# Shaping a nanobody against the exodeoxyribonuclease V alpha subunit

A phenylalanine on a β-strand offers its ring to a binder at this site on the exodeoxyribonuclease V alpha subunit from Pseudomonadota. Around it lie a second phenylalanine, a serine-rich loop and strands bearing both polar and hydrophobic side chains.

Target sequence: MKTSSNLPHNTDHPQEKLQGSVERVTFHSESSGFCVLRVKVKGQRELITVIGSAASATAGEYIDCLGFWVNDRQHGQQFKTVSIKIVPPTTAKAV

Starting nanobody: QVQLQESGGGLVQPGGSLRLSCAASGTLVRNTALGWYRQAPGKERELVASIELGGITEYAESVEGRFTISRDNVKNTLYLQMNSLKPEDTAMYYCRDFISDSWGQGTQVTVSS

In silico complex, binder last:
Amino acid sequence: MKTSSNLPHNTDHPQEKLQGSVERVTFHSESSGFCVLRVKVKGQRELITVIGSAASATAGEYIDCLGFWVNDRQHGQQFKTVSIKIVPPTTAKAV
Amino acid sequence: QVQLQESGGGLVQPGGSLRLSCAASGTLVRNTALGWYRQAPGKERELVASIELGGITEYAESVEGRFTISRDNVKNTLYLQMNSLKPEDTAMYYCRDFISDSWGQGTQVTVSS
């Protein structure tokens, strides 16, 4: 919840990184790019809700995001993005 | 826990108007992204209107110009104003919180002469 954040509003926070595979696209607007994604992130037991803007959003894609974590008790952990970049899937046997 | 409850459906003549309400609890309507869907008998559920976090709205082509989605932050309620109703608008209407992926139970709209 943006307005209930304990973070200082006038302090620059370093952007954080999040990478993972898109498990589901809950919503995507083709006109504005707004999207709500469920993302599988290594080291996280539960899917992470990623909110942002992207020209396309497809389940199965691997994404690299810059943004900030937001705590919301009703919606769980969310990652609000400044940018979303679709990247090639990482494989252990790519050679 | 997000809970959504629709109301305001009913029987209306073609050309008439209805306003649907979706009362929310467990979330604030200004802090989430919401939408109205409808499902006619024998058809898949379709997105009718949406309002995203920044307040940008979008509409299905079939309802654009006739339907208006809005939020009331004081009542914590999502609305769908439906004008110039047509028989093809007959459906069960549902609200959805995209962030929690929560649905209401639906309200029936029937447009019949």

All structures and binding effects described here are computed rather than measured. Numbering is sequential along each chain, not by an antibody scheme.

At the start, target Phe27 lies against nanobody Leu47, Ser50 and Phe98, and target Phe34 against nanobody Ala33, Glu52 and Leu53. Of the three binding loops, CDR2 reaches the target's serines, while CDR1 and CDR3 meet target His75. Each design adds mutations to the template, the best nanobody so far.

## Design 1

Arg96→His and Ser100→Leu both alter CDR3. Arg96 hydrogen-bonds to the backbone of target Thr26, while Ser100 only grazes target Arg38 and His75.

Predicted affinity falls, and the template is retained. Leu100 rests against target His75, but His96 loses the backbone bond, and nanobody Asp97 and Ile99 lose their hold on His75. The new packing apparently does not repay these losses.

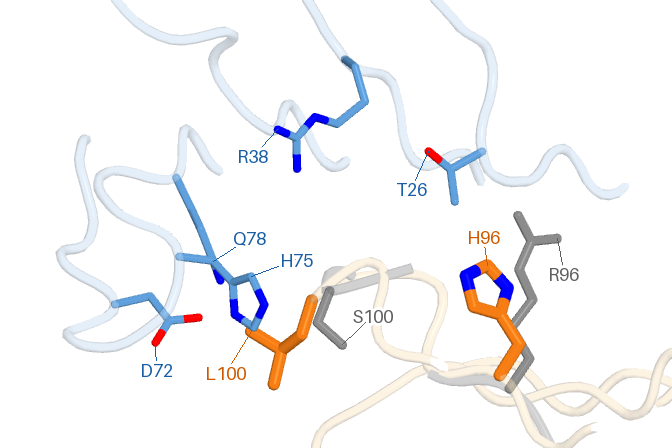
Arg96→His and Ser100→Leu, with old side chains gray, new ones orange and target residues, including Thr26, Arg38 and His75, blue. Throughout, dashed lines are the polar contacts of just the one model drawn; a bond that most other predictions lack is treated as absent in the text.

## Design 2

Gly26→Asp in CDR1 accompanies Ile99→Asn in CDR3. Gly26 brushes target Gln74. Ile99 packs against target Ile51 and His75, and its backbone hydrogen-bonds to target Arg38.

The pair is strongly disfavored by the calculation, which finds no reliable binding pose. A polar amide may suit the hydrophobic contact poorly, but the aspartate could also contribute.

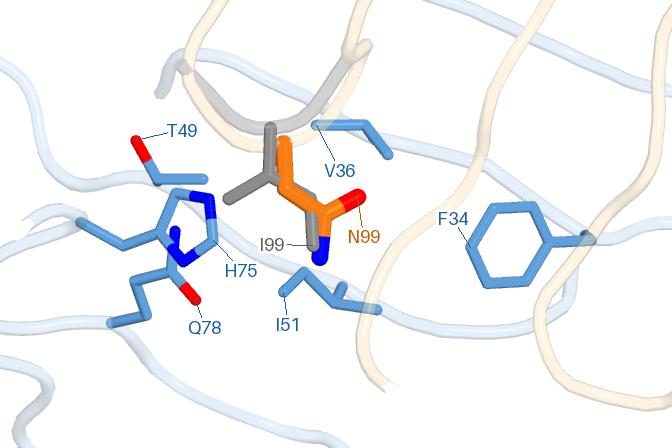
Ile99→Asn near target Val36, Ile51 and His75.

## Design 3

Asp101→Gln replaces a CDR3 residue that lies against target Thr26.

Predicted binding is improved, and this design becomes the template. Gln101 packs against target Arg38 and hydrogen-bonds to it. Although an acid might seem the natural partner for arginine, the longer reach of glutamine probably matters more here.

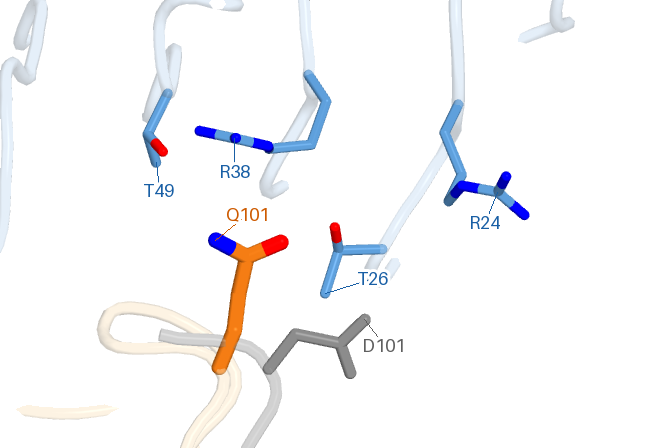
Asp101→Gln beside target Arg24, Thr26 and Arg38.

## Design 4

Glu58→Asp shortens a CDR2 side chain by one methylene group. Glu58 packs against target Ser29 and hydrogen-bonds to target Ser29, Ser31 and the backbone of Glu30 and Ser31.

This design is predicted to bind worse and is set aside. Asp58 makes no lasting target contact, although nanobody Gln101 gains a hydrogen bond to target Arg24. In this template, the shorter acid seems unable to reach the loop.

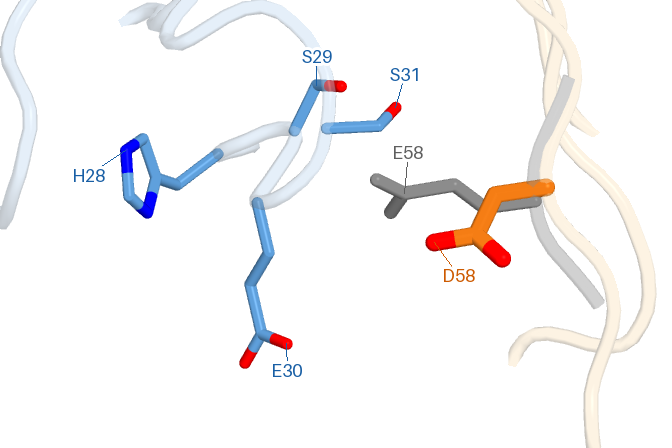
Glu58→Asp facing target Ser29, Glu30 and Ser31.

## Design 5

Thr27→Ala in CDR1 joins Asp97→Glu and Ser100→Ala in CDR3. In the current template, neither Thr27 nor Asp97 touches the target consistently, and Ser100 grazes target His75.

Predicted affinity rises, and all three mutations enter the template. Ala27 sits against target Gln74, Glu97 packs against and hydrogen-bonds to target His75, and Ala100 remains peripheral. Nanobody Gln101 also gains packing with target Thr26. The longer acid plausibly helps, but its contribution cannot be separated from those of the alanines.

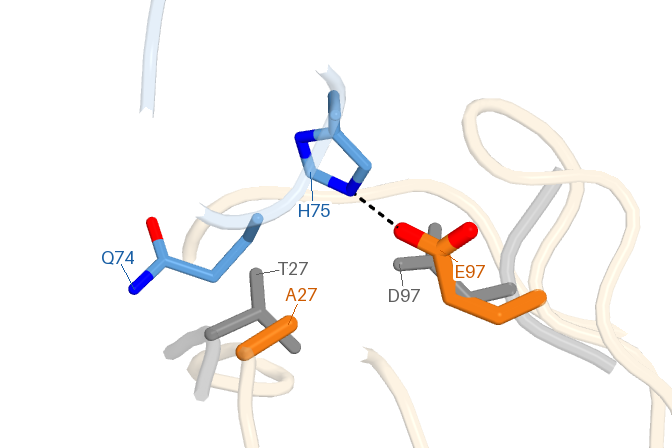
Thr27→Ala and Asp97→Glu with target Gln74 and His75.

## Design 6

Glu52→Phe in CDR2 is paired with the reversion Glu97→Asp. Glu52 lies against target Phe27 and Phe34 and hydrogen-bonds to target Ser32; Glu97 engages target His75.

Predicted binding is greatly reduced. Phe52 contacts both rings and target Ser29 but cannot make the hydrogen bond, while Asp97 keeps its bond without the packing. Nanobody Ala27, Ser50 and Ile56 also lose packing, though Glu58 gains bonds to target Ser32. The bulky ring may unsettle the surrounding fit.

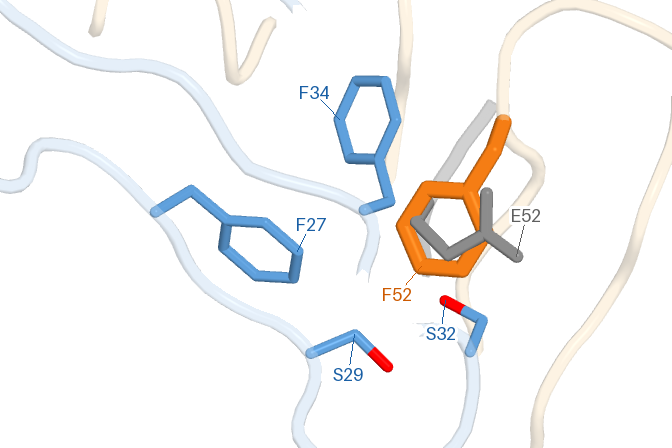
Glu52→Phe among target Phe27, Ser32 and Phe34.

## Design 7

Ile99→His and Ala100→Gln change adjacent CDR3 positions. Ile99 rests on target Ile51 and His75, whereas Ala100 scarcely reaches the latter.

Predicted affinity falls sharply, and no dependable model of the complex emerges. A flat, polar imidazole may be a poor substitute for branched hydrocarbon, although the glutamine's effect is unresolved.

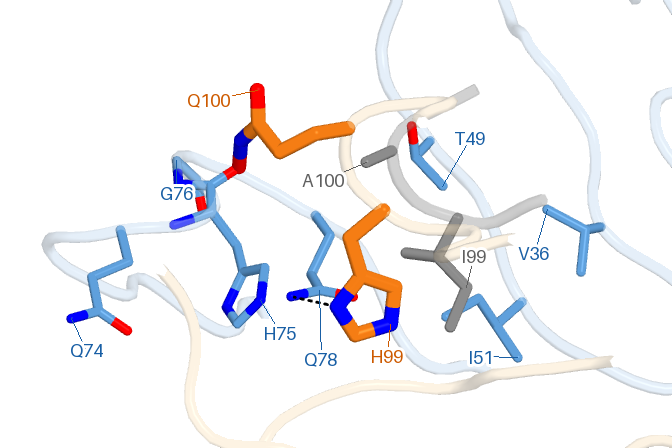
Ile99→His and Ala100→Gln near target Ile51, Gln74 and His75.

## Design 8

Glu58→His exchanges the acid that hydrogen-bonds to the target's Ser29–Ser31 segment for a largely neutral ring.

This single mutation is heavily disfavored by the calculation, and the nanobody cannot be placed with confidence. A carboxylate can accept several hydrogen bonds from hydroxyls and backbone amides at once, an arrangement that histidine probably cannot reproduce.

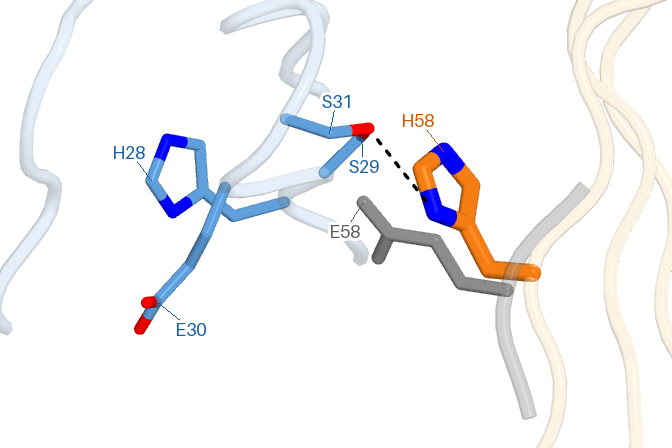
Glu58→His beside target Ser29, Glu30 and Ser31.

## Design 9

Ala27→Phe enlarges a CDR1 residue that packs against target Gln74, and Arg96→Lys replaces a CDR3 residue that now only brushes target Thr26.

The design is predicted to bind much worse. The new phenylalanine loses the Gln74 packing and merely skims target His75, while Lys96 has no stable target partner. Nanobody Ala33 gains contact with target Phe27. The introduced ring may be too large for its position, but the lysine could share responsibility.

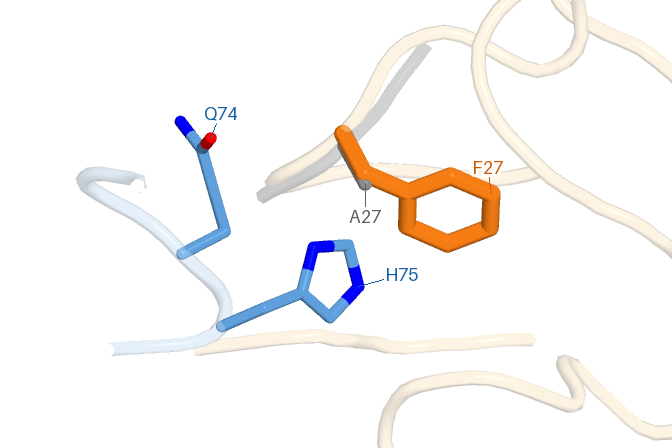
Ala27→Phe next to target Gln74 and His75.

## Design 10

Gly26→Asp returns, this time with Ile99→Thr. Gly26 lightly touches target Gln74, and Ile99 lies against target Ile51 and His75.

Predicted binding is severely reduced, with no trustworthy pose. Threonine keeps isoleucine's branching but is smaller and more polar, which may weaken packing. As in Design 2, the aspartate prevents a clean attribution.

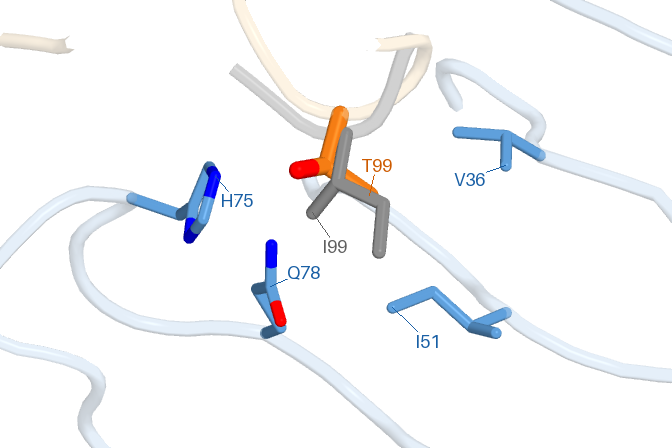
Ile99→Thr with target Val36, Ile51 and His75.

## Design 11

Ile56→Ala and Glu58→Asp trim two CDR2 side chains. Ile56 packs against target Ser32, and Glu58 hydrogen-bonds along the target's Ser29–Ser31 segment.

The combination is favored by the calculation and becomes the template. Ala56 only grazes target Ser31 and Ser32. Asp58 packs against target Ser29 and hydrogen-bonds to it and to Ser31, including the Ser31 backbone. Nanobody Ala33 also gains packing with target Phe27.

The same aspartate was disfavored in Design 4, so context matters. Less bulk at position 56 may let the shorter acid approach, although the mutations from Design 5 are also present now.

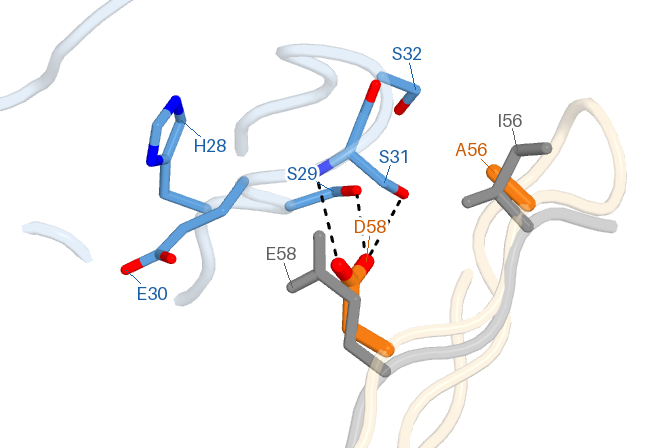
Ile56→Ala and Glu58→Asp along target Ser29, Ser31 and Ser32.

## Design 12

Glu52→Phe is combined with Phe98→His and Gln101→Asp in CDR3. Glu52 contacts target Phe27, Ser32 and Phe34, and Phe98 lies against target Thr26 and Phe27. Gln101 hydrogen-bonds to target Thr26 and packs against it and Arg38.

Predicted affinity falls steeply. Phe52 packs broadly but lacks the bond to target Ser32, His98 retains only target Phe27, and Asp101 keeps only packing with target Thr26. Nanobody Ala33 and Ser50 lose target Phe27, and Asp58 loses its bond to target Ser29. Several losses probably add up.

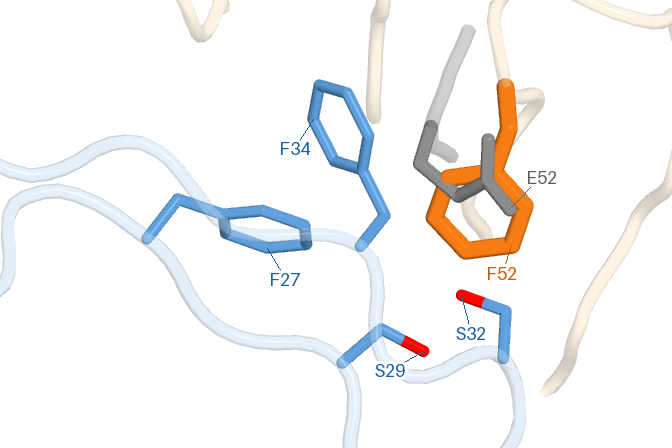
Glu52→Phe with target Phe27, Ser29, Ser32 and Phe34.

## Design 13

Leu53→Val in CDR2 accompanies Phe98→Lys. Leu53 rests on target Phe34, and Phe98 on target Thr26 and Phe27.

The calculation strongly disfavors the pair and leaves the binding geometry uncertain. Shortening one hydrophobic side chain and replacing the other with a charged one may weaken packing at both target rings.

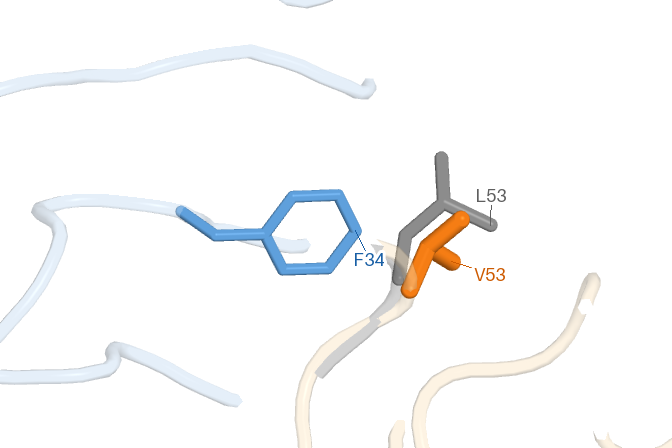
Leu53→Val, laid onto the template's pose, beside target Phe34.

## Design 14

Gly26→Leu adds a side chain where glycine skims target Gln74. Ile99→Val removes a carbon from the residue contacting target Ile51 and His75.

This design is predicted to bind far worse. Leu26 packs against target Gln74 and Val99 keeps both partners, so the local contacts do not explain the result. Nanobody Gln101, however, loses its bond to target Thr26 and its packing with Arg38, suggesting a shift in CDR3.

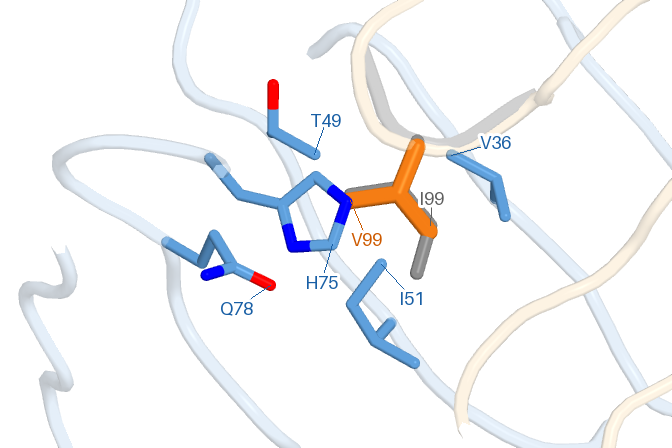
Ile99→Val near target Val36, Ile51 and His75.

## Design 15

Leu28→Val changes a CDR1 residue whose backbone hydrogen-bonds to target Gln74.

Predicted binding is essentially unchanged, and the template keeps leucine. Val28 makes only glancing contact with target Gln74, which suggests that the backbone bond contributes little.

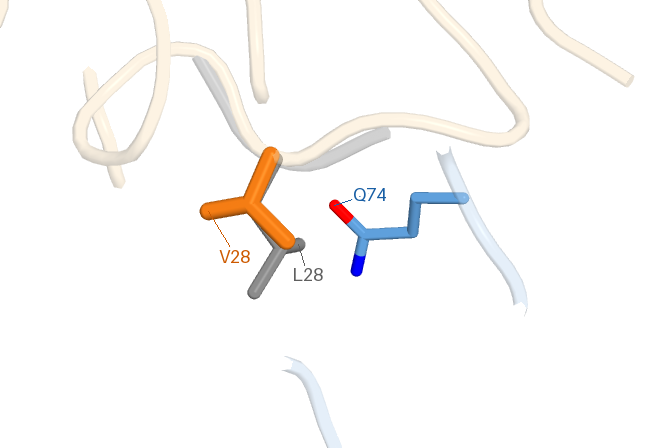
Leu28→Val beside target Gln74.

## Design 16

Thr32→Ile in CDR1 comes with Ser50→Asn in CDR2. Thr32 just reaches target His75, while Ser50 sits against target Phe27.

Predicted binding is greatly reduced, and no convincing pose is found, so the template stands. Asparagine may crowd the target ring, or isoleucine may disturb CDR1; the pair does not distinguish these explanations.

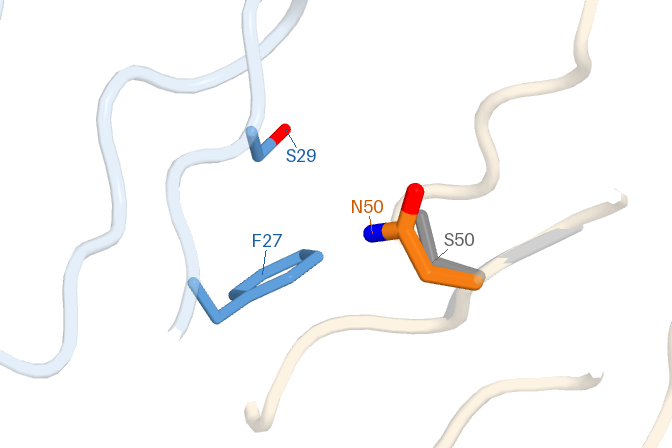
Ser50→Asn, laid onto the template's pose, near target Phe27 and Ser29.

## What the predictions favor

Design 11 is the best overall and is predicted to bind far better than the starting nanobody, with a confidently modelled interface. It carries Thr27→Ala, Ile56→Ala, Glu58→Asp, Asp97→Glu, Ser100→Ala and Asp101→Gln.

Final nanobody: QVQLQESGGGLVQPGGSLRLSCAASGALVRNTALGWYRQAPGKERELVASIELGGATDYAESVEGRFTISRDNVKNTLYLQMNSLKPEDTAMYYCREFIAQSWGQGTQVTVSS

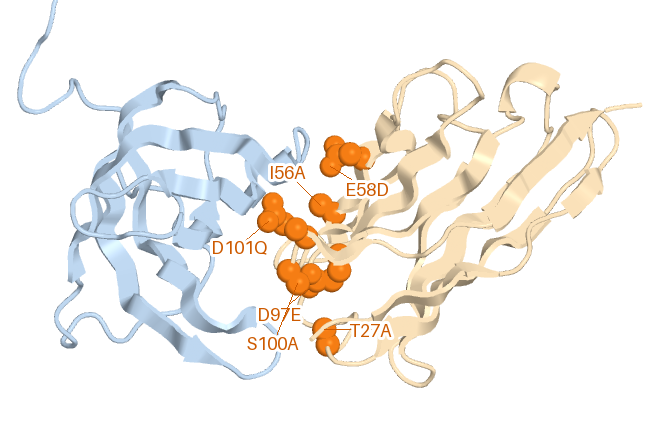
The final complex, with the target pale blue, the nanobody pale orange and side chains that differ from the start as orange spheres.

The predictions favor a close fit around the target's two phenylalanines. Nanobody Ala33, Leu47, Ser50, Glu52 and Phe98 surround target Phe27, while Ala33, Glu52 and Leu53 cover target Phe34. This arrangement uses small residues at positions 33 and 50, larger hydrophobic ones at 47, 53 and 98, and a glutamate at 52 that also hydrogen-bonds to target Ser32. Isoleucine at 99 extends the packing to target Ile51 and His75.

The favored polar contacts appear to depend on reach. They include glutamine at 101 for target Thr26 and Arg38, glutamate at 97 for target His75, and an acid at 58 for target Ser29 and Ser31. Aspartate is favored at 58 only in the design with alanine at 56. Alanine at 27 suffices to meet target Gln74.

The predictions argue most directly against histidine at 58. They also discourage replacing Phe98 or Ile99, adding a side chain at 26, enlarging Ser50, or placing phenylalanine at 27 or 52, although each of these cautions rests on combined mutations.